The target is ThiS, a small sulfur-carrier protein of thiamine biosynthesis, here from Burkholderiales. Its site spans the N-terminal strands, a short strand near the C-terminus and the adjoining loops.

Target sequence: MSTHIQIFLDDQALSLPAPLSLADLLQAHQRAPESVATALNGMFVAREARAQTQLAHGDAVLLFKAIVGG

Starting antibody Fv: VH: EVQLVESGGGLVQPGGSLRLSCAASGFTFDNYDMHWVRQAPGKGLEWVASIYPGLDVPYYADSVKGRFTISADTSKNTAYLQMNSLRAEDTAVYYCARQEIEEGSGFYLGYWGQGTLVTVSS VL: DIQMTQSPSSLSASVGDRVTITCRASQSIRKYVAWYQQKPGKAPKLLIYSTSKLQSGVPSRFSGSRSGTDFTLTISSLQPEDFATYYCQQLRPRSGTFGEGTKVEIK

The predicted pose of the binder on its target:
């Protein structure tokens, strides 16, 4: 069995197989990448960086409504 | 069948050191965050530190950062709290506890040891 | 960090009374708390997790609820063994915050 990490997604505790990127997390939770902005442990993570951002045990991911600007 | 047994408490002078142990049994030790929680005489519960033994990921309360070190020995199913530069305000009963997860909800401390007393006085 | 403001700090009650203890979280997004009971000289014992779920072996007179950022522990009919101190907590892997505690004493 693969190693699991435990994280927060918003206020919910989740146990998920590692390795896990932020992009993987969003896909697993059926979130369109453009529909949300993301912060990892209080630090903004740009959409383009999500696939390269590995989640670790104890991480907190917050989702915000994405601003669709002109 | 889950058991947590703390040891290593005692009387120590200010500026001294102690190492507390939390011997765990009845579960796969590597898979659970272990916590230290303390309680000064007549006071409430104060979270001190945690570690995830499988990945060796520690966290600390601000009041103990730089003075206390949490560690784990997965071959002995034991968590440790190395306490240095002890102060009178560190006097407390120190409990270890195992973190539980309720998937989709939150974390909580489901199992507790009986505690070990640390007294820091001149 | 989350602050948990617990009230009252103490209360006196008689056997059979309904007892209510409140914990207020500093952040409205946080929906899940645990409640612990501690008797003198003993380790804390988990009563309620995930706000309203009873731990195995906990009598049904204990219940938990939430309204916004206010979390409530209720003992529907206080028994002699319920005289203890009660703590709420929101636990995260990187930190844990307890309420200040509520001491329940016999009147």
């Amino acid at each position: 069995m693969s190693t699991h990490i435990q994280i927060f997604l918003d206020d919910q505790a989740l146990s998920l197989p590692a390795p896990l990127s932020l992009a993987d997390l969003l896909q697993a939770h059926q979130r369109a990448p453009e529909s949300v902005a993301t912060a990892l442990n209080g630090m903004f993570v740009a959409r383009e960086a999500r696939a390269q951002t590995q989640l670790a045990h104890g991480d907190a991911v917050l989702l915000f409504k994405a601003i669709v600007g002109g | 069948e889950v058991q947590l047994v703390e040891s290593g408490g005692g009387l120590v002078q200010p500026g001294g050191s102690l190492r507390l142990s939390c011997a765990a049994s009845g579960f796969t030790f590597d898979n659970y965050d272990m916590h230290w929680v303390r309680q000064a005489p007549g006071k409430g519960l104060e979270w001190v530190a945690s570690i995830y033994p499988g990945l060796d990921v520690p966290y600390y309360a601000d009041s103990v950062k730089g003075r206390f070190t949490i560690s784990a020995d997965t071959s002995k199913n034991t968590a440790y709290l190395q306490m240095n530069s002890l102060r009178a305000e560190d006097t407390a009963v120190y409990y270890c506890a195992r973190q539980e997860i309720e998937e989709g909800s939150g974390f909580y401390l489901g199992y507790w040891g009986q505690g070990t007393l640390v007294t820091v006085s001149s | 960090d989350i602050q948990m403001t617990q009230s009252p700090s103490s209360l006196s009650a008689s056997v059979g009374d309904r007892v209510t203890i409140t914990c207020r979280a500093s952040q409205s997004i946080r929906k899940y708390v645990a409640w612990y009971q501690q008797k003198p000289g003993k380790a804390p014992k988990l009563l309620i997790y995930s706000t309203s779920k009873l731990q195995s072996g906990v009598p049904s007179r204990f219940s938990g609820s939430r309204s916004g950022t206010d979390f409530t522990l209720t003992i529907s009919s206080l028994q002699p063994e319920d005289f203890a101190t009660y703590y709420c907590q929101q636990l995260r892997p990187r930190s844990g915050t307890f309420g200040e505690g509520t001491k329940v004493e016999i009147k």

Every structure and binding verdict here comes from computation rather than experiment. Binder residues carry HC (heavy chain) or LC (light chain), unprefixed residues are the target's, and numbering is sequential along each chain. Each step mutates the incumbent, the best design so far, and is judged against it.

HC Y52, in CDR-H2, hydrogen-bonds to the H4 backbone and rests against H57. What verdict would you give HC Y52S? Neutral; predicted binding is flat, and the incumbent stays. Serine loses the hydrogen bond but still meets H57, where HC L55 now packs in place of HC D33. The tyrosine seems dispensable here.

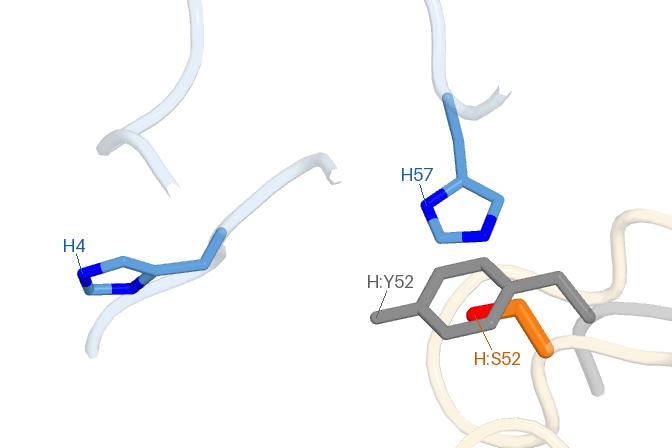
HC Y52S beside H4 and H57, with the old side chain gray, the new one orange and target residues blue. These views use one predicted model apiece and draw its polar contacts as dashes; the text counts only contacts that most of the models share.

HC L55 in CDR-H2 grazes I5 and H57, and LC Y32 in CDR-L1 grazes D11. Is HC L55Q/LC Y32F likely to make the binder stickier? Yes, it is predicted to be stickier, and both mutations carry forward. The glutamine only brushes T3 through I5 and H57, while the phenylalanine packs against D11; LC R30 loses its bond to the D10 backbone. Shedding the hydroxyl may let the ring sit closer, but neither mutation is tested alone.

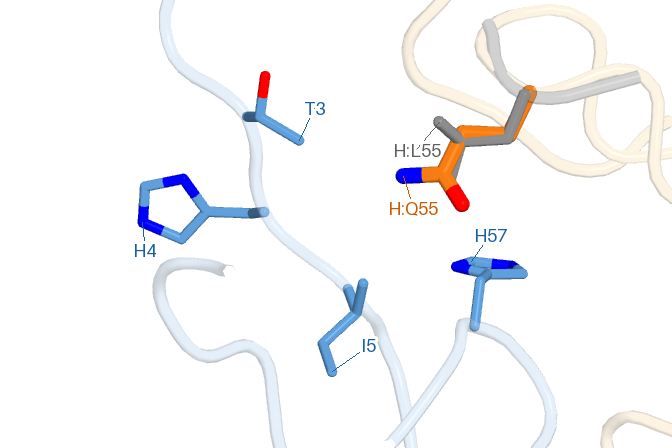
HC L55Q near T3, H4, I5 and H57.

LC L91, in CDR-L3, makes slight contact with F8. Say whether LC L91W raises binding. It doesn't; predicted binding drops sharply, and no reliable pose emerges. The bulky indole may crowd the binder's own loops.

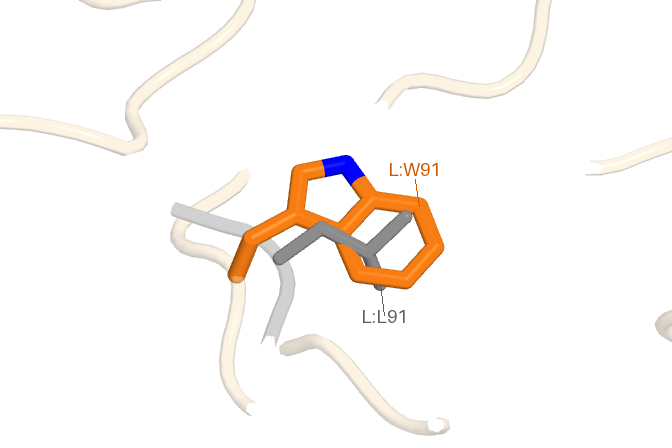
LC L91W, with no target residue near enough to draw.

LC F32 lies against D11, and LC P93 in CDR-L3 against F8 and G58. What is your verdict on LC F32L/P93S? Strongly unfavourable in the prediction. The complex cannot be placed with confidence, so the cost could come from either mutation or both.

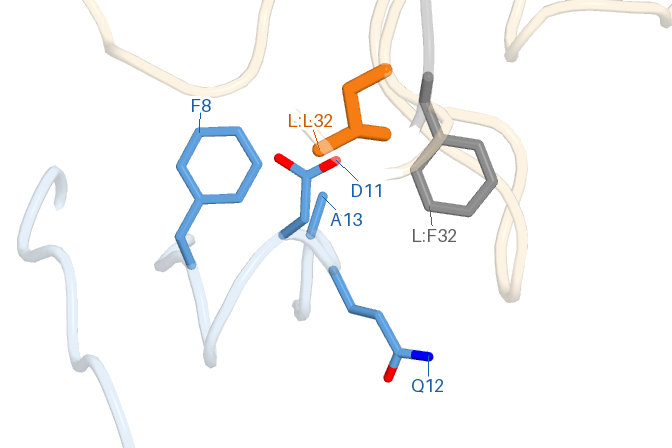
LC F32L overlaid on the earlier pose, near F8, D11, Q12 and A13.

HC F107, in CDR-H3, presses on Q6, F8 and A13. Is HC F107M likely to be stickier? No, it is expected to be far less sticky, with no dependable pose. Flexible methionine probably cannot replace a flat ring lying across these strands.

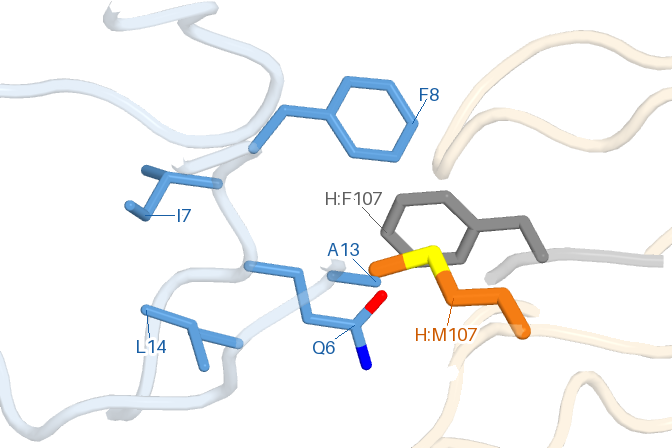
HC F107M beside Q6, I7, F8, A13 and L14.

LC I29, in CDR-L1, just reaches D11. Does LC I29V raise binding? It doesn't; computed binding is flat, and isoleucine stays. Valine makes no lasting target contact. HC N31 and HC Y52 gain hydrogen bonds to S2, and LC K31 to the D11 backbone, while HC S105 loses its backbone bond with A13. The position appears peripheral.

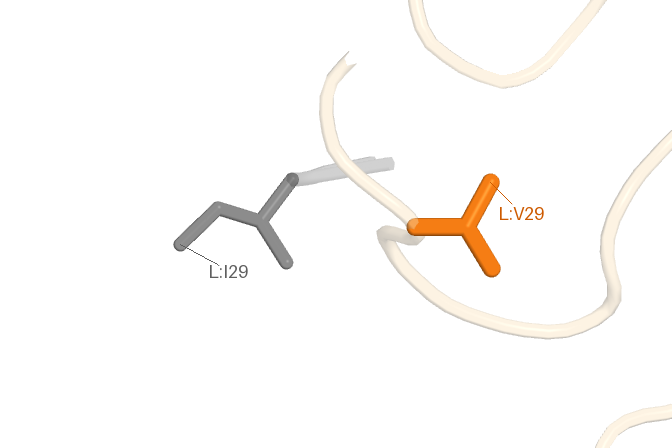
LC I29V, with the old binder overlaid on the new pose and no target residue in range.

HC F107 covers Q6, F8 and A13, while LC R94 in CDR-L3 forms a salt bridge with D59 and a hydrogen bond to the G58 backbone. How would you judge HC F107Y/LC R94Y? Very unfavourable; modelled binding falls steeply. Without a trustworthy pose, this step cannot separate the added hydroxyl from the lost charge.

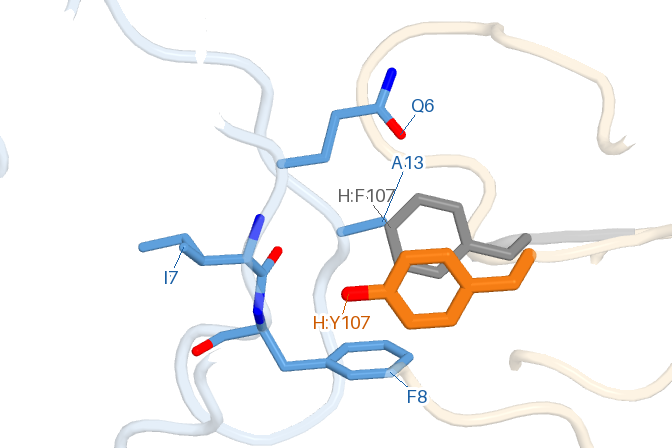
HC F107Y overlaid on the earlier pose, near Q6, I7, F8 and A13.

Is LC R94Y alone, at that same contact with G58 and D59, likely to be stickier? No, it is predicted to be much less sticky, again without a reliable pose. Neutral tyrosine cannot form the salt bridge, which is the likely cause. This mutation suffices to explain the previous step, leaving the effect of HC F107Y unknown.

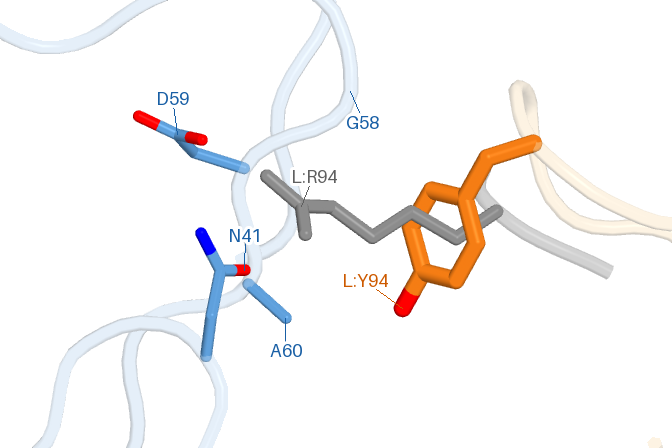
LC R94Y near N41, G58, D59 and A60.

HC I101, in CDR-H3, packs against Q6, A13, L14 and S15. Say whether HC I101F raises binding. It doesn't; it lowers predicted binding. The ring meets the same residues and HC Q55 gains packing on H57, but HC D33 loses its own, and the bonds from HC E103 and HC S105 to the S15 and A13 backbones disappear. Extra bulk may lift the loop off the strand.

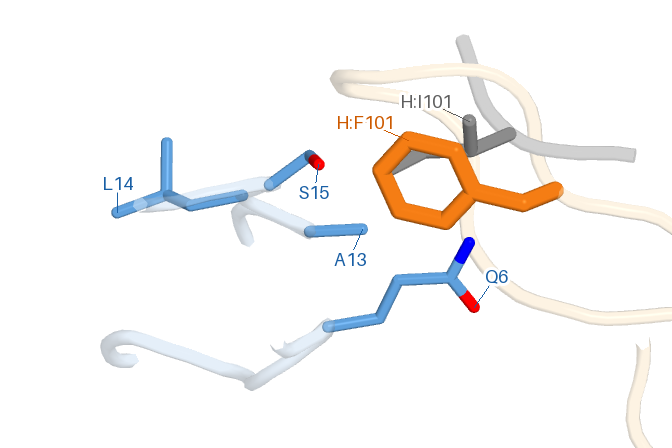
HC I101F against Q6, A13, L14 and S15.

HC Y52 contacts H4 and H57, and LC R30 in CDR-L1 now pairs with D11 through a salt bridge. What verdict fits HC Y52H/LC R30H? Unfavourable; computed binding goes down, and the pose is uncertain. Since serine is tolerated at HC 52, suspicion falls on losing the positive charge beside the acidic loop, though this is not isolated.

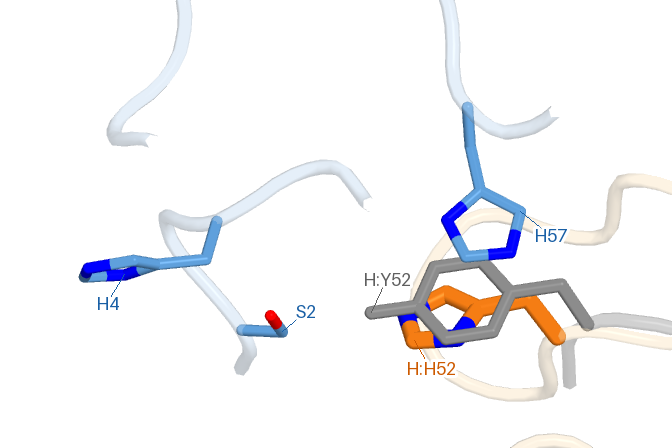
HC Y52H near S2, H4 and H57.

LC R92, in CDR-L3, leans on F8. Is LC R92F likely to make the binder stickier? Yes, the prediction is stickier, and this becomes the incumbent. Phenylalanine covers both F8 and A60, a nonpolar patch that plausibly suits a ring better than a charged group. HC N31 and HC Y52 also bond to S2, while LC P93 leaves G58.

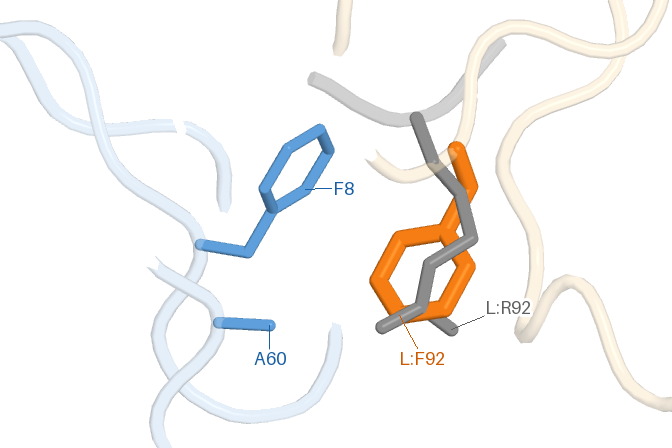
LC R92F beside F8 and A60.

LC K31, in CDR-L1, packs on D11 and bonds to its backbone, while LC F32 now contacts F8, D11 and Q12. Does LC K31R/F32Y raise binding? It doesn't; it greatly lowers predicted binding. The arginine moves to F8, the tyrosine keeps only D11, and LC R30 swaps its backbone bond at D10 for a salt bridge. The loop seems to settle less favourably, though either mutation could be responsible.

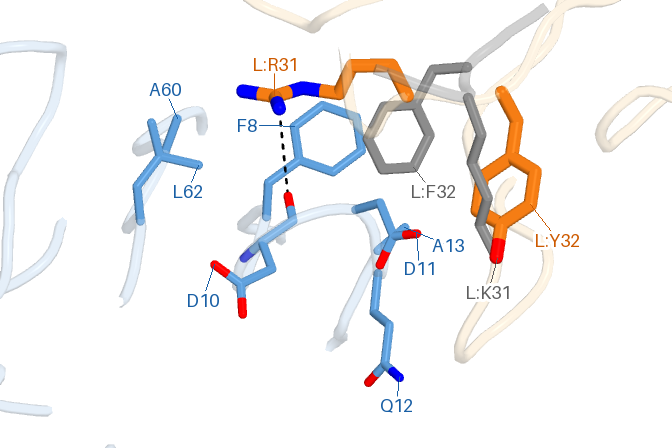
LC K31R/F32Y near F8, D10, D11 and Q12.

HC E103, in CDR-H3, rests on L14 and hydrogen-bonds to the S15 backbone. What verdict would you give HC E103I? Unfavourable; modelled binding declines. Isoleucine packs against S15 without the bond, and HC I101 loses contact with L14. An exposed strand edge probably prefers a polar partner.

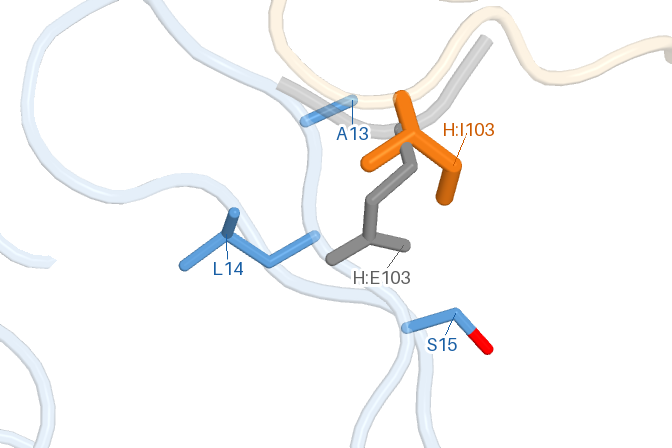
HC E103I beside A13, L14 and S15.

LC F92 spans F8 and A60. Is LC F92L likely to be stickier? No, it is expected to be less sticky. Leucine only skims F8, and the HC contacts with S2 vanish. Since phenylalanine outranks both arginine and leucine, its broad aromatic face seems to matter beyond hydrophobicity alone.

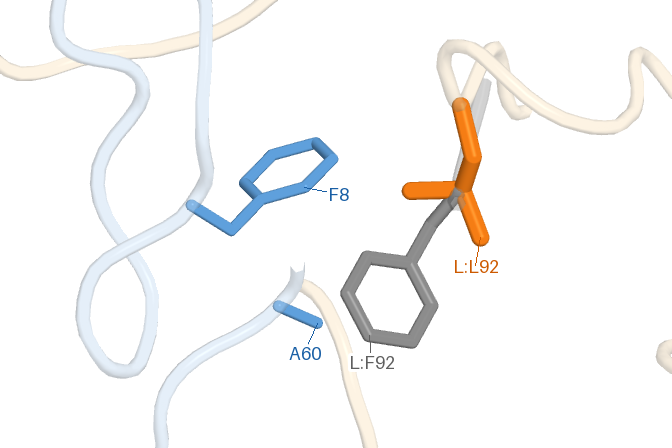
LC F92L near F8 and A60.

LC P93 sits against F8. Say whether LC P93G raises binding. It does, in the prediction, and it joins the incumbent. Glycine only brushes F8 and G58, while HC Y59 gains a hydrogen bond to the H57 backbone. A freer loop may let the Fv seat better, although the local contacts do not explain the gain.

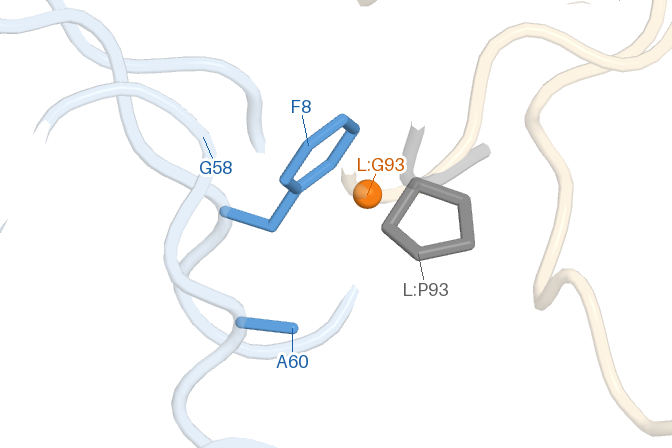
LC P93G near F8, G58 and A60.

HC Y52 bonds to the H4 backbone and packs on H57; HC G54, also in CDR-H2, has no regular target contact. What is your verdict on HC Y52Q/G54P? Strongly unfavourable; predicted binding plunges. Glutamine keeps both contacts and adds a bond to H57, proline grazes T3, and HC N31 gains bonds to S2 and H4, yet HC I101 leaves Q6. The contacts explain little; proline may strain the loop, but it is not tested alone.

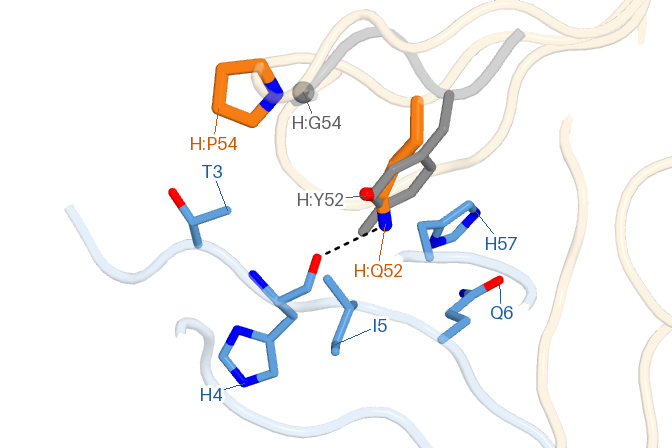
HC Y52Q/G54P near T3, H4, I5, Q6 and H57.

HC D33, in CDR-H1, packs on and hydrogen-bonds to H57, and HC G104 in CDR-H3 pairs backbone to backbone with A13. Is HC D33H/G104P likely to be stickier? No, it is computed to be far less sticky. Histidine abandons H57 and merely grazes Q6. Proline keeps the A13 bond and meets Q12, but HC S105 loses its A13 bond and LC R30 its bond to V61. Either the lost H57 contact or the disturbed strand pairing could be the cause.

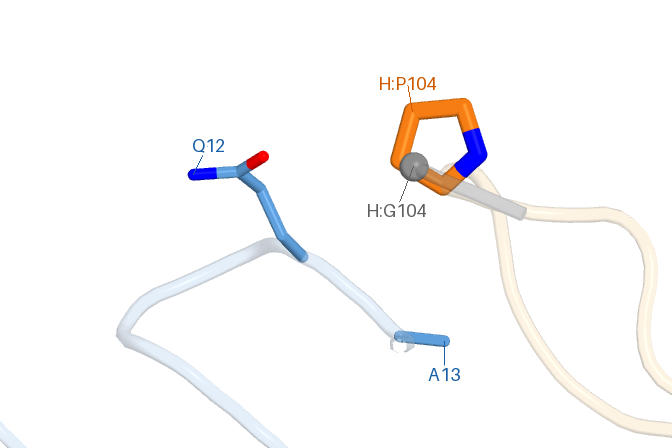
HC G104P beside Q12 and A13.

The best design overall carries HC L55Q and LC Y32F/R92F/P93G. Its predicted binding is far better than the start's, with moderate confidence in the modelled interface.

Final sequence: VH: EVQLVESGGGLVQPGGSLRLSCAASGFTFDNYDMHWVRQAPGKGLEWVASIYPGQDVPYYADSVKGRFTISADTSKNTAYLQMNSLRAEDTAVYYCARQEIEEGSGFYLGYWGQGTLVTVSS VL: DIQMTQSPSSLSASVGDRVTITCRASQSIRKFVAWYQQKPGKAPKLLIYSTSKLQSGVPSRFSGSRSGTDFTLTISSLQPEDFATYYCQQLFGRSGTFGEGTKVEIK

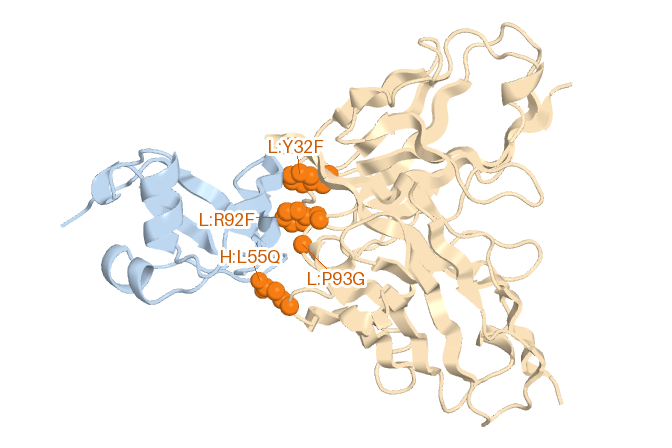
The final complex, with the target pale blue, the binder pale orange and the mutated side chains as orange spheres.

For this target, the predictions favor aromatic rings around F8: phenylalanine at HC 107 and LC 92 and, on evidence from paired mutations only, at LC 32. They favor arginine at LC 94 opposite D59. Along A13 to S15, they favor isoleucine at HC 101, a hydrogen-bonding glutamate at HC 103, and intact backbone pairing by HC G104 and HC S105. Glycine is preferred to proline at LC 93. Less certainly, they support keeping HC D33 on H57, and LC R30 and LC K31 at the D10–D11 loop, while HC 52 tolerates serine and LC 29 valine.

They disfavor large rings at LC 91 and HC 101, nonaromatic substitutes for the phenylalanines, and removing the charge at LC 94. Prolines at HC 54 and HC 104 are suspect, though each appears only alongside another mutation.